# Reading a Binder Edge: Mutations Against a Rieske Domain

The target is a Rieske 2Fe-2S domain-containing protein from Fulvivirga, and the binder is a designed miniprotein of 88 residues.

Target: MKWVKIFNSLNEAKERMANKTPIKITVGNKVLCGVRINDNLHVSTNKCPHSGAALNEGRVNHLNEIICPLHSYRFNLLDGREANSQCADLEIFPVRIKEDGVYLAL

Starting binder: GVEVYAIKIGDPVAVSIVDPGGEVLAGFDVAKDSAAEIVRTVARLAGISPDEALELILRLMREVMDDEERYREAERRFRERYERDKNQ

This is the structural model for those sequences.
Amino acid sequence: MKWVKIFNSLNEAKERMANKTPIKITVGNKVLCGVRINDNLHVSTNKCPHSGAALNEGRVNHLNEIICPLHSYRFNLLDGREANSQCADLEIFPVRIKEDGVYLAL
Amino acid sequence: GVEVYAIKIGDPVAVSIVDPGGEVLAGFDVAKDSAAEIVRTVARLAGISPDEALELILRLMREVMDDEERYREAERRFRERYERDKNQ
Repeated sequence: MKWVKIFNSLNEAKERMANKTPIKITVGNKVLCGVRINDNLHVSTNKCPHSGAALNEGRVNHLNEIICPLHSYRFNLLDGREANSQCADLEIFPVRIKEDGVYLAL
Repeated sequence: GVEVYAIKIGDPVAVSIVDPGGEVLAGFDVAKDSAAEIVRTVARLAGISPDEALELILRLMREVMDDEERYREAERRFRERYERDKNQ
């Protein structure tokens, strides 16, 4: 498991990531999707497991699921499970918020 | 050997230097931190010259930036800051 530092603080994350609004994260050759929900950060692969659509172009609903923009599959941001078990789960990458920074596991 | 990553989340770009065990040795904000310090740290930890570290950092930035004009501006600013400060 490799860690990279993505922000210097949670406050920086709040300034750069609007609440419940997916954003693309690029780390080397990996393309990921980030979502902030209040003080919690969620990172997944950006490619929808069903269609390959870019999840950063989707939306987050009131159940804190990320919704694929193409076919509206819904994925739980905590564990990546698709709501109806109709396709593969979304891969979730751990985030660690520390006093000296915010870290992402790859 | 160490691995060096560029990370882009909107703007700006960050750089992380990671040991073989997977732990972060150093992390920098390309726009806020001293370009000279970033280059020297990458050079030292990766075992390469400062000029090689500069070019590595710029290459990694290009990999994560998908807008050519924004990349060229970021490259120009980083080179300028490095040249200004490298002897301090």

Every verdict on binding below comes from a score that a model predicts for the interface; the structures are computed too, and nothing is measured.

## The site

The target offers two β-strands, Lys2 to Phe7 and Ile23 to Val27, with a short helix carrying Glu12, Glu15 and Arg16 beside them. The surface is greasy in the middle (Val4, Ile6, Phe7, Ile25, Val27) and charged around it (Lys2, Lys24, Arg16 and the two glutamates).

The binder's first strand, Glu3 to Ile9, lies along this surface. Its Tyr5, Ile7 and Ile9 cover greasy residues, while Glu3 pairs with the target's Lys2. Ser16, Gly22 and Val24 meet the target's first strand, and Val64 and Asp66 reach its second.

## Lys8Arg + Arg81Lys

Lys8, in the binder's first strand, holds the target's Thr26 through a backbone-to-backbone hydrogen bond. Arg81, in the last helix, has no steady target contact. What happens when the two swap residue types?

The mutant is a better predicted binder and becomes the incumbent. Yet Arg8 keeps the same backbone bond and Lys81 still touches nothing, so the contacts do not explain the gain.

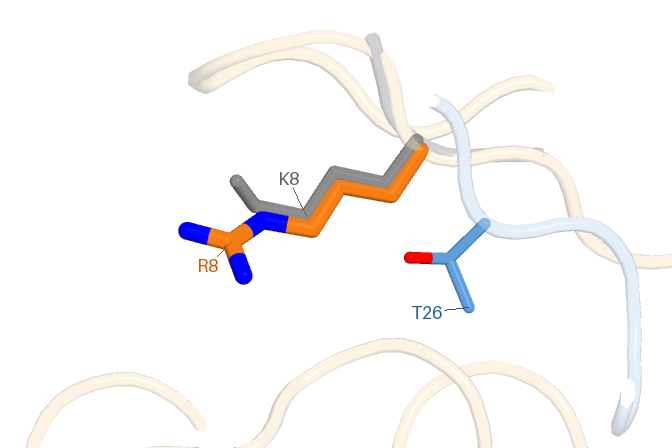
Close-up of Lys8Arg with the target's Thr26; the old side chain is gray, the new one orange and the target blue. Here and below, any dashes link polar atoms that lie close in one sampled model; a bond that most other predictions lack is treated as absent in the text.

## Pro12Glu + Val24Ile

Pro12 packs against the target's Arg16. Val24, in a loop, packs on the target's Trp3, Val4 and Tyr103. Does an acid at 12, with a slightly larger greasy residue at 24, help?

The predicted effect is positive, and both mutations are carried forward. The binder's new Glu12 forms a salt bridge with Arg16, although it also sits near the target's own Glu12. Ile24 trades Trp3 for Lys5. Opposite charges meeting at Arg16 probably contribute, but the mutations are not separated.

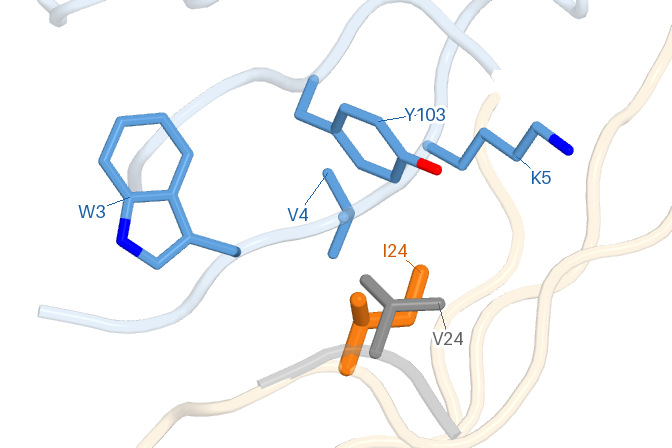
Close-up of Val24Ile with the target's Trp3, Val4, Lys5 and Tyr103.

## Ser16Val + Val18Ala

Ser16 packs on the target's Val4, and its side chain hydrogen-bonds to the backbone of Lys5. Val18 only grazes Lys2, Trp3 and Val4. Can this strand trade polarity at 16 and bulk at 18?

By the model, this mutant is far less likely to bind, and the incumbent stays. Neither new residue keeps a steady contact, and Gly22 loses its backbone bond to Trp3. Valine's side chain cannot hydrogen-bond, which may be part of the cost.

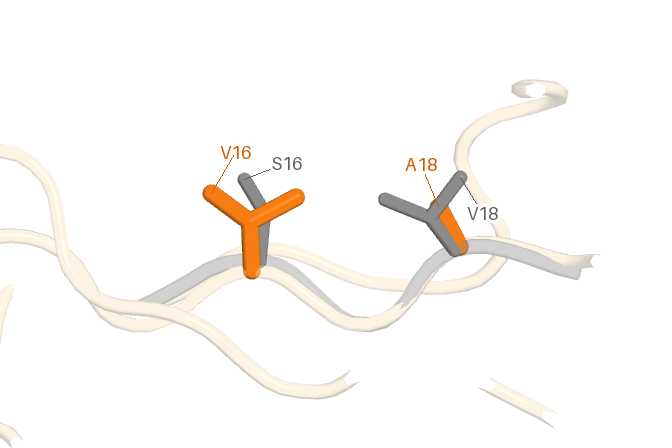
Close-up of Ser16Val + Val18Ala, with the old binder laid onto the new pose; no target residue is close enough to be drawn.

## Tyr5Trp + Ile9Met

Tyr5 packs on the target's Val4, Val27 and Leu106. Ile9 packs on Ile6, Phe7 and Ile25, and its backbone bonds to Arg16. Would a larger aromatic and a more flexible greasy residue do as well?

They are expected to make a much weaker binder, so the incumbent is unchanged. Trp5 keeps Tyr5's contacts and adds Gly28; Met9 keeps those of Ile9 and adds packing on Arg16. Elsewhere, Asp66 loses its salt bridge with Lys24. Such a modest loss does not account for so large a drop.

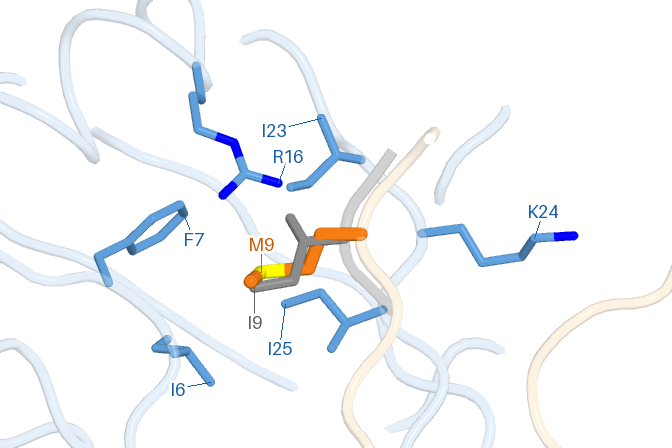
Close-up of Ile9Met with the target's Ile6, Phe7, Arg16, Ile23, Lys24 and Ile25.

## Ala6Leu + Ala14Thr

Ala6 lightly brushes the target's Thr26, Val27 and Gly28, and Ala14 brushes Lys5. Is there anything to gain from larger side chains here?

The prediction hardly moves, and the incumbent is kept. Leu6 touches no more than Ala6 did. Thr14 gains a side-chain hydrogen bond to the backbone of Lys5, but Glu3, Tyr5 and Ile9 each lose some packing, which may cancel the benefit.

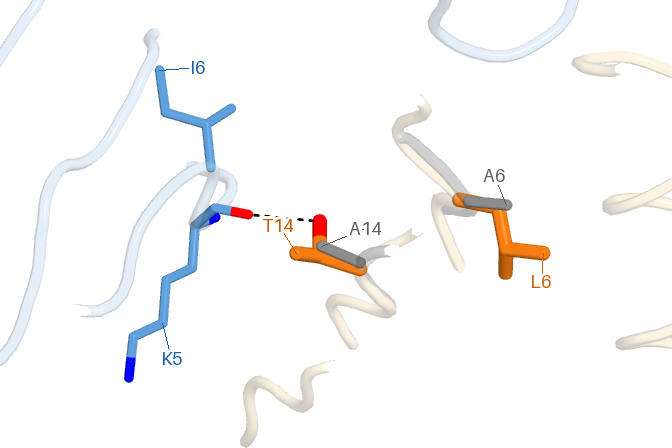
Close-up of Ala6Leu + Ala14Thr with the target's Lys5 and Ile6.

## Glu3Lys + Arg8Lys

Glu3 packs on the target's Lys2 and forms a salt bridge with it. Arg8 holds Thr26 by its backbone. What follows from reversing the charge at 3 while returning 8 to its original lysine?

The mutant is a much poorer predicted binder and is set aside. Lys8 keeps the backbone bond, whereas Lys3 now faces Lys2 with the same charge. That repulsion is a plausible cause, though the pair leaves each share unknown.

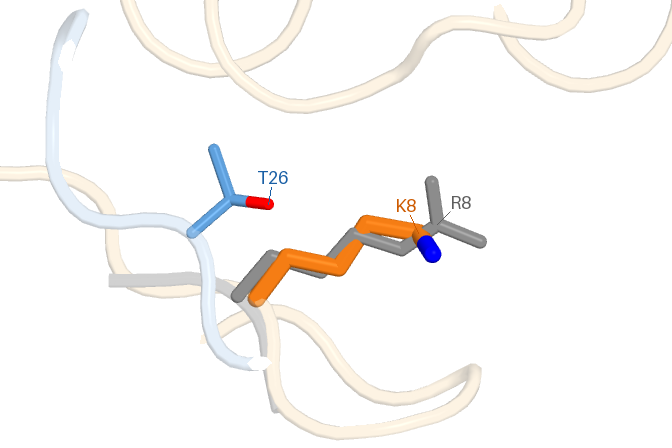
Close-up of Arg8Lys with the target's Thr26.

## Glu3Asp + Glu23Lys

Now Glu3 keeps its charge but becomes shorter, while Glu23, a loop residue that lightly touches the target's Trp3, turns positive. Is the right charge at 3 enough?

Not in this pair: the predicted effect is strongly negative, and the incumbent remains. Asp3 retains the salt bridge with Lys2 but not the packing, and Lys23 has no steady contact. Ser16 also stops packing on Val4. Aspartate's shorter side chain may cover Lys2 less well, but Glu23Lys could equally be to blame.

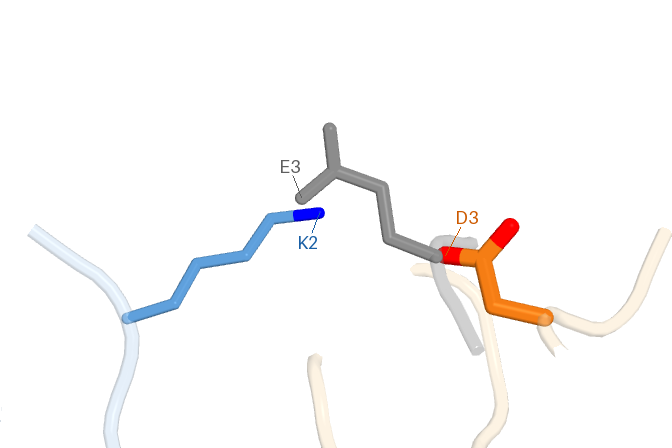
Close-up of Glu3Asp with the target's Lys2.

## Ile9Ser + Gly22Phe

Ile9 packs on the target's Ile6, Phe7 and Ile25; Gly22 makes a backbone-to-backbone hydrogen bond with Trp3. How does the interface take a small polar residue at 9 and a bulky aromatic at 22?

Badly, by the model: this is expected to be a far weaker binder, and it is not adopted. Neither new residue can be placed with confidence, so no new contacts can be read. Serine suits a greasy patch poorly and phenylalanine may crowd a spot held by glycine, but the two effects are entangled.

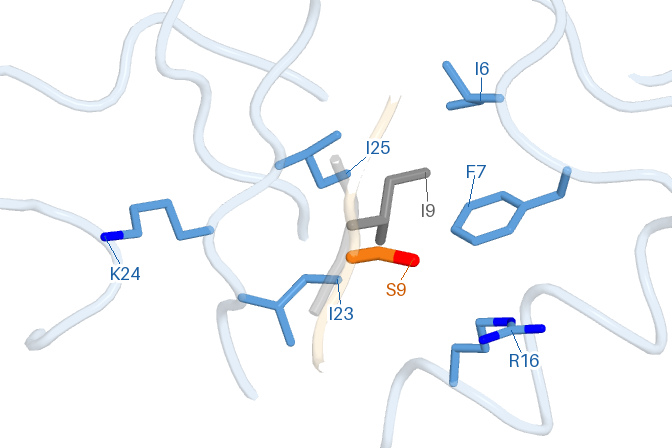
Close-up of Ile9Ser with the target's Ile6, Phe7, Arg16, Ile23, Lys24 and Ile25.

## Ile24Val + Asp29Ser

Ile24 packs on the target's Val4, Lys5 and Tyr103. Asp29, in the binder's third strand, sits near the target's Glu12, like charge beside like. What if 24 returns to valine and 29 loses its charge?

This mutant is more likely to bind, by the model, and replaces the incumbent. Val24 again packs on Trp3, Val4 and Tyr103, and Ser29 hydrogen-bonds to the target's Glu12. Relief from repulsion at 29 is a likely contributor, although Ile24Val may share the credit.

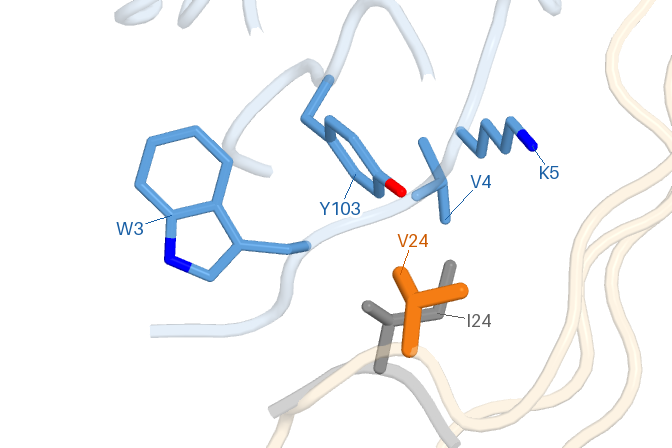
Close-up of Ile24Val with the target's Trp3, Val4, Lys5 and Tyr103.

## Arg8Val + Glu23Arg

Arg8 offers the target's Thr26 its backbone, and Glu23 lightly touches Trp3. Does it matter if 8 becomes greasy and 23 positive?

Barely: the mutant is predicted to bind about as well as the incumbent, which stays. Val8 makes the same backbone bond, and Arg23 has no steady contact. A bond made by the backbone can survive a change of side chain, which fits the level result.

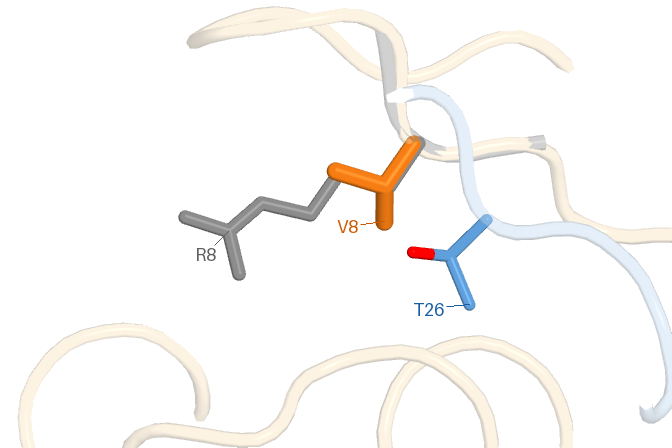
Close-up of Arg8Val with the target's Thr26.

## Tyr5Glu + Lys32Arg

Tyr5 hydrogen-bonds to the target's Lys2 and packs on Val4 and Val27. Lys32, in a loop, packs on the target's Glu12 and forms a salt bridge with Glu15, with Arg16 close by. Can charge replace the aromatic ring, and arginine the lysine?

The two designs come out level, and the incumbent holds. Glu5 gains a salt bridge with Lys2 but loses Val27; Arg32 pairs with both glutamates, while Ser29 gives up its bond to the target's Glu12. Gains in charge pairing may simply offset the losses.

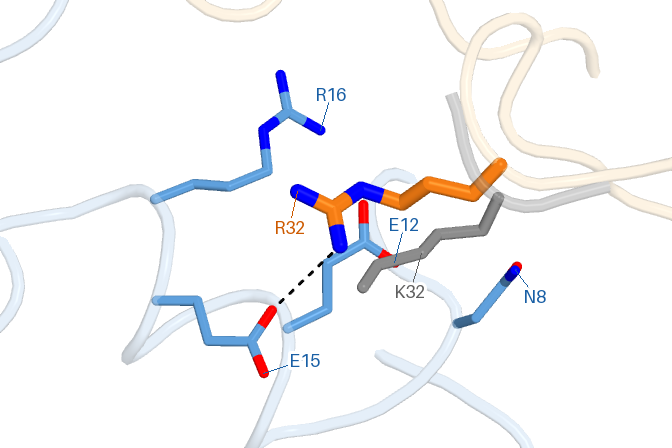
Close-up of Lys32Arg with the target's Asn8, Glu12, Glu15 and Arg16.

## Phe28Leu + Val64Ser

Phe28 just reaches the target's Asn8, and Val64, in the second helix, packs on Thr26. Can both shrink?

The model expects a much weaker binder, so neither mutation is kept. Ser64 still packs on Thr26, but Leu28 makes no steady contact, and the bonds from Gly22 to Trp3 and from Ser29 to Glu12 vanish. The loss of greasy bulk may disturb the binder's fit, an inference the contacts cannot confirm.

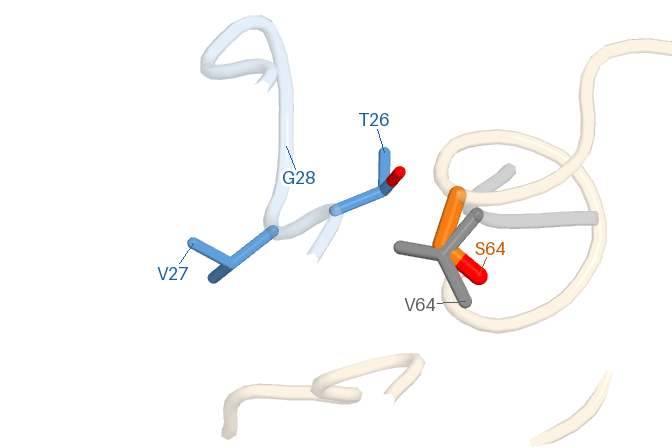
Close-up of Val64Ser with the target's Thr26, Val27 and Gly28.

## Gly22Val + Glu23Gln

Gly22 bonds backbone to backbone with the target's Trp3, next to Glu23's light touch on the same residue. Will the loop accept a branched side chain and a neutral one?

The predicted effect is sharply negative; the incumbent stands. Val22 loses the backbone bond, and Gln23 makes no steady contact. Added bulk at 22 is a reasonable suspect, as it is for phenylalanine there, but both mutants carry a second mutation.

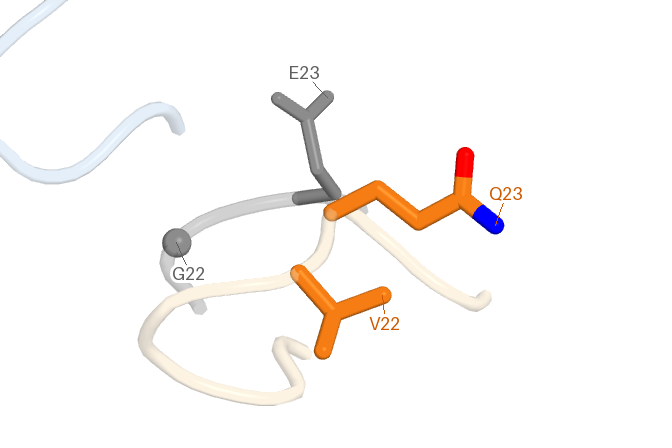
Close-up of Gly22Val + Glu23Gln, with the old binder laid onto the new pose; no target residue is close enough to be drawn.

## Ile9Thr + Val18Ala

Ile9 packs on the target's Ile6, Phe7 and Ile25, and Val18 skims Trp3 and Val4. Could threonine, similar in shape to valine but partly polar, serve at 9?

This pair is a far poorer predicted binder, and the incumbent survives. Thr9 hydrogen-bonds to Arg16 but no longer packs on Ile6; Ala18 touches nothing steadily. The new polar contact apparently does not repay the lost greasy cover.

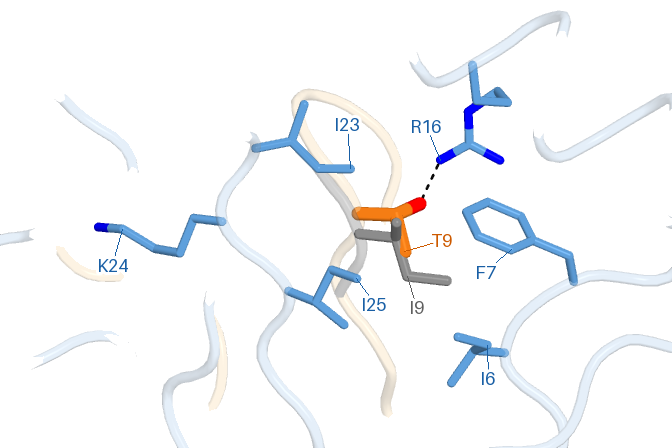
Close-up of Ile9Thr with the target's Ile6, Phe7, Arg16, Ile23, Lys24 and Ile25.

## Gly27Ala + Asp66Glu

Gly27 slightly touches the target's Lys5 and Asn8, and Asp66 forms a salt bridge with Lys24. What does one extra carbon at each position bring?

No real change in predicted binding, so the incumbent is retained. Ala27 packs on Lys5 and Glu66 keeps the salt bridge. With the charge at 66 preserved, a level result is unsurprising.

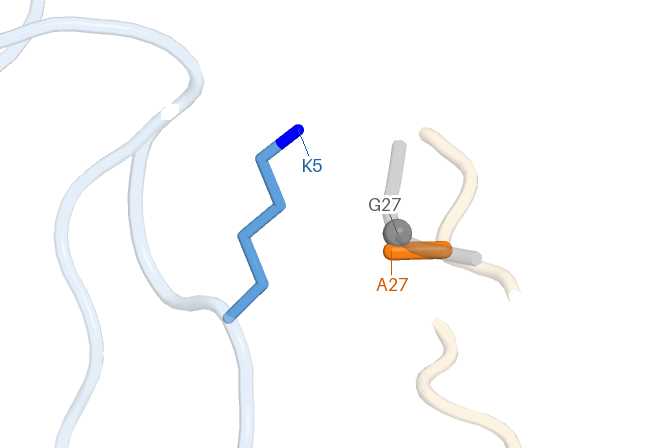
Close-up of Gly27Ala with the target's Lys5.

## Ser16Val + Lys32Gly

Ser16 packs on the target's Val4 and bonds through its side chain to Lys5's backbone; Lys32 packs on Glu12 and pairs with Glu15. What if both polar side chains go?

The mutant is expected to bind far more weakly, and it is rejected. Val16 only skims Lys5, Gly32 reaches nothing, and the binder's Glu12 loses its salt bridge with Arg16. Removing a positive charge that faces two glutamates probably hurts, alongside the lost hydrogen bond.

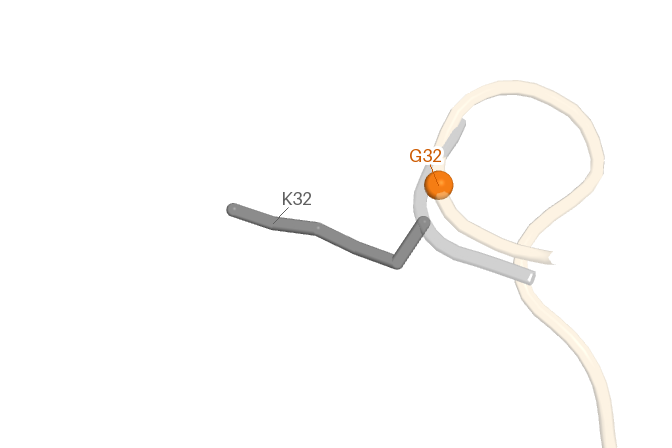
Close-up of Lys32Gly, with the old binder laid onto the new pose; no target residue is close enough to be drawn.

## The final design

The best design overall is the incumbent set by Ile24Val + Asp29Ser. It differs from the start by Lys8Arg, Pro12Glu, Asp29Ser and Arg81Lys, and is predicted to be a far better binder.

Final binder: GVEVYAIRIGDEVAVSIVDPGGEVLAGFSVAKDSAAEIVRTVARLAGISPDEALELILRLMREVMDDEERYREAERRFREKYERDKNQ

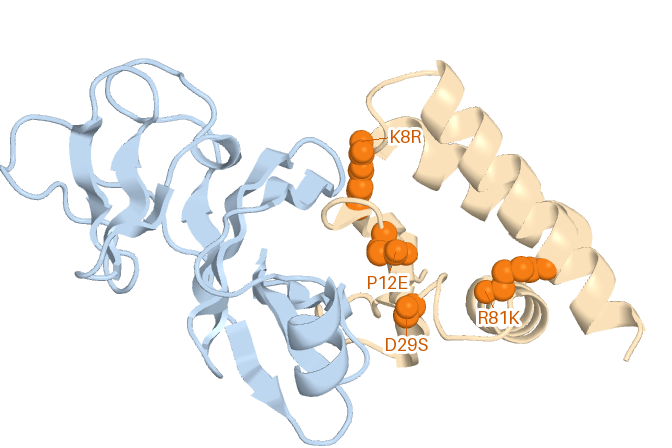
The whole final complex, with the target pale blue, the binder pale orange and the side chains that differ from the start as orange spheres.

## What this target wants from a binder

The predictions favor a greasy centre inside a ring of matched charges. At 9, isoleucine covers Ile6, Phe7 and Ile25; methionine, serine and threonine all appear in much poorer mutants, though never alone. At 5, tyrosine serves well, and glutamate holds level beside Lys32Arg.

Around the centre, charge should answer charge. Glutamate at 3 suits Lys2, glutamate at 12 suits Arg16, and lysine or arginine at 32 suits Glu12 and Glu15. At 29, a neutral serine looks better than an acid facing Glu12. An acid of either length at 66 can pair with Lys24.

Serine at 16 and glycine at 22 look worth keeping: every mutant that changes either one falls far behind, always with a second mutation present. Valine and isoleucine both work at 24. Position 8 meets the target through its backbone, so its side chain seems to have some freedom.

The things to avoid, as far as paired mutations can show, are like charges face to face, polar residues in the greasy centre, and bulk at glycine 22.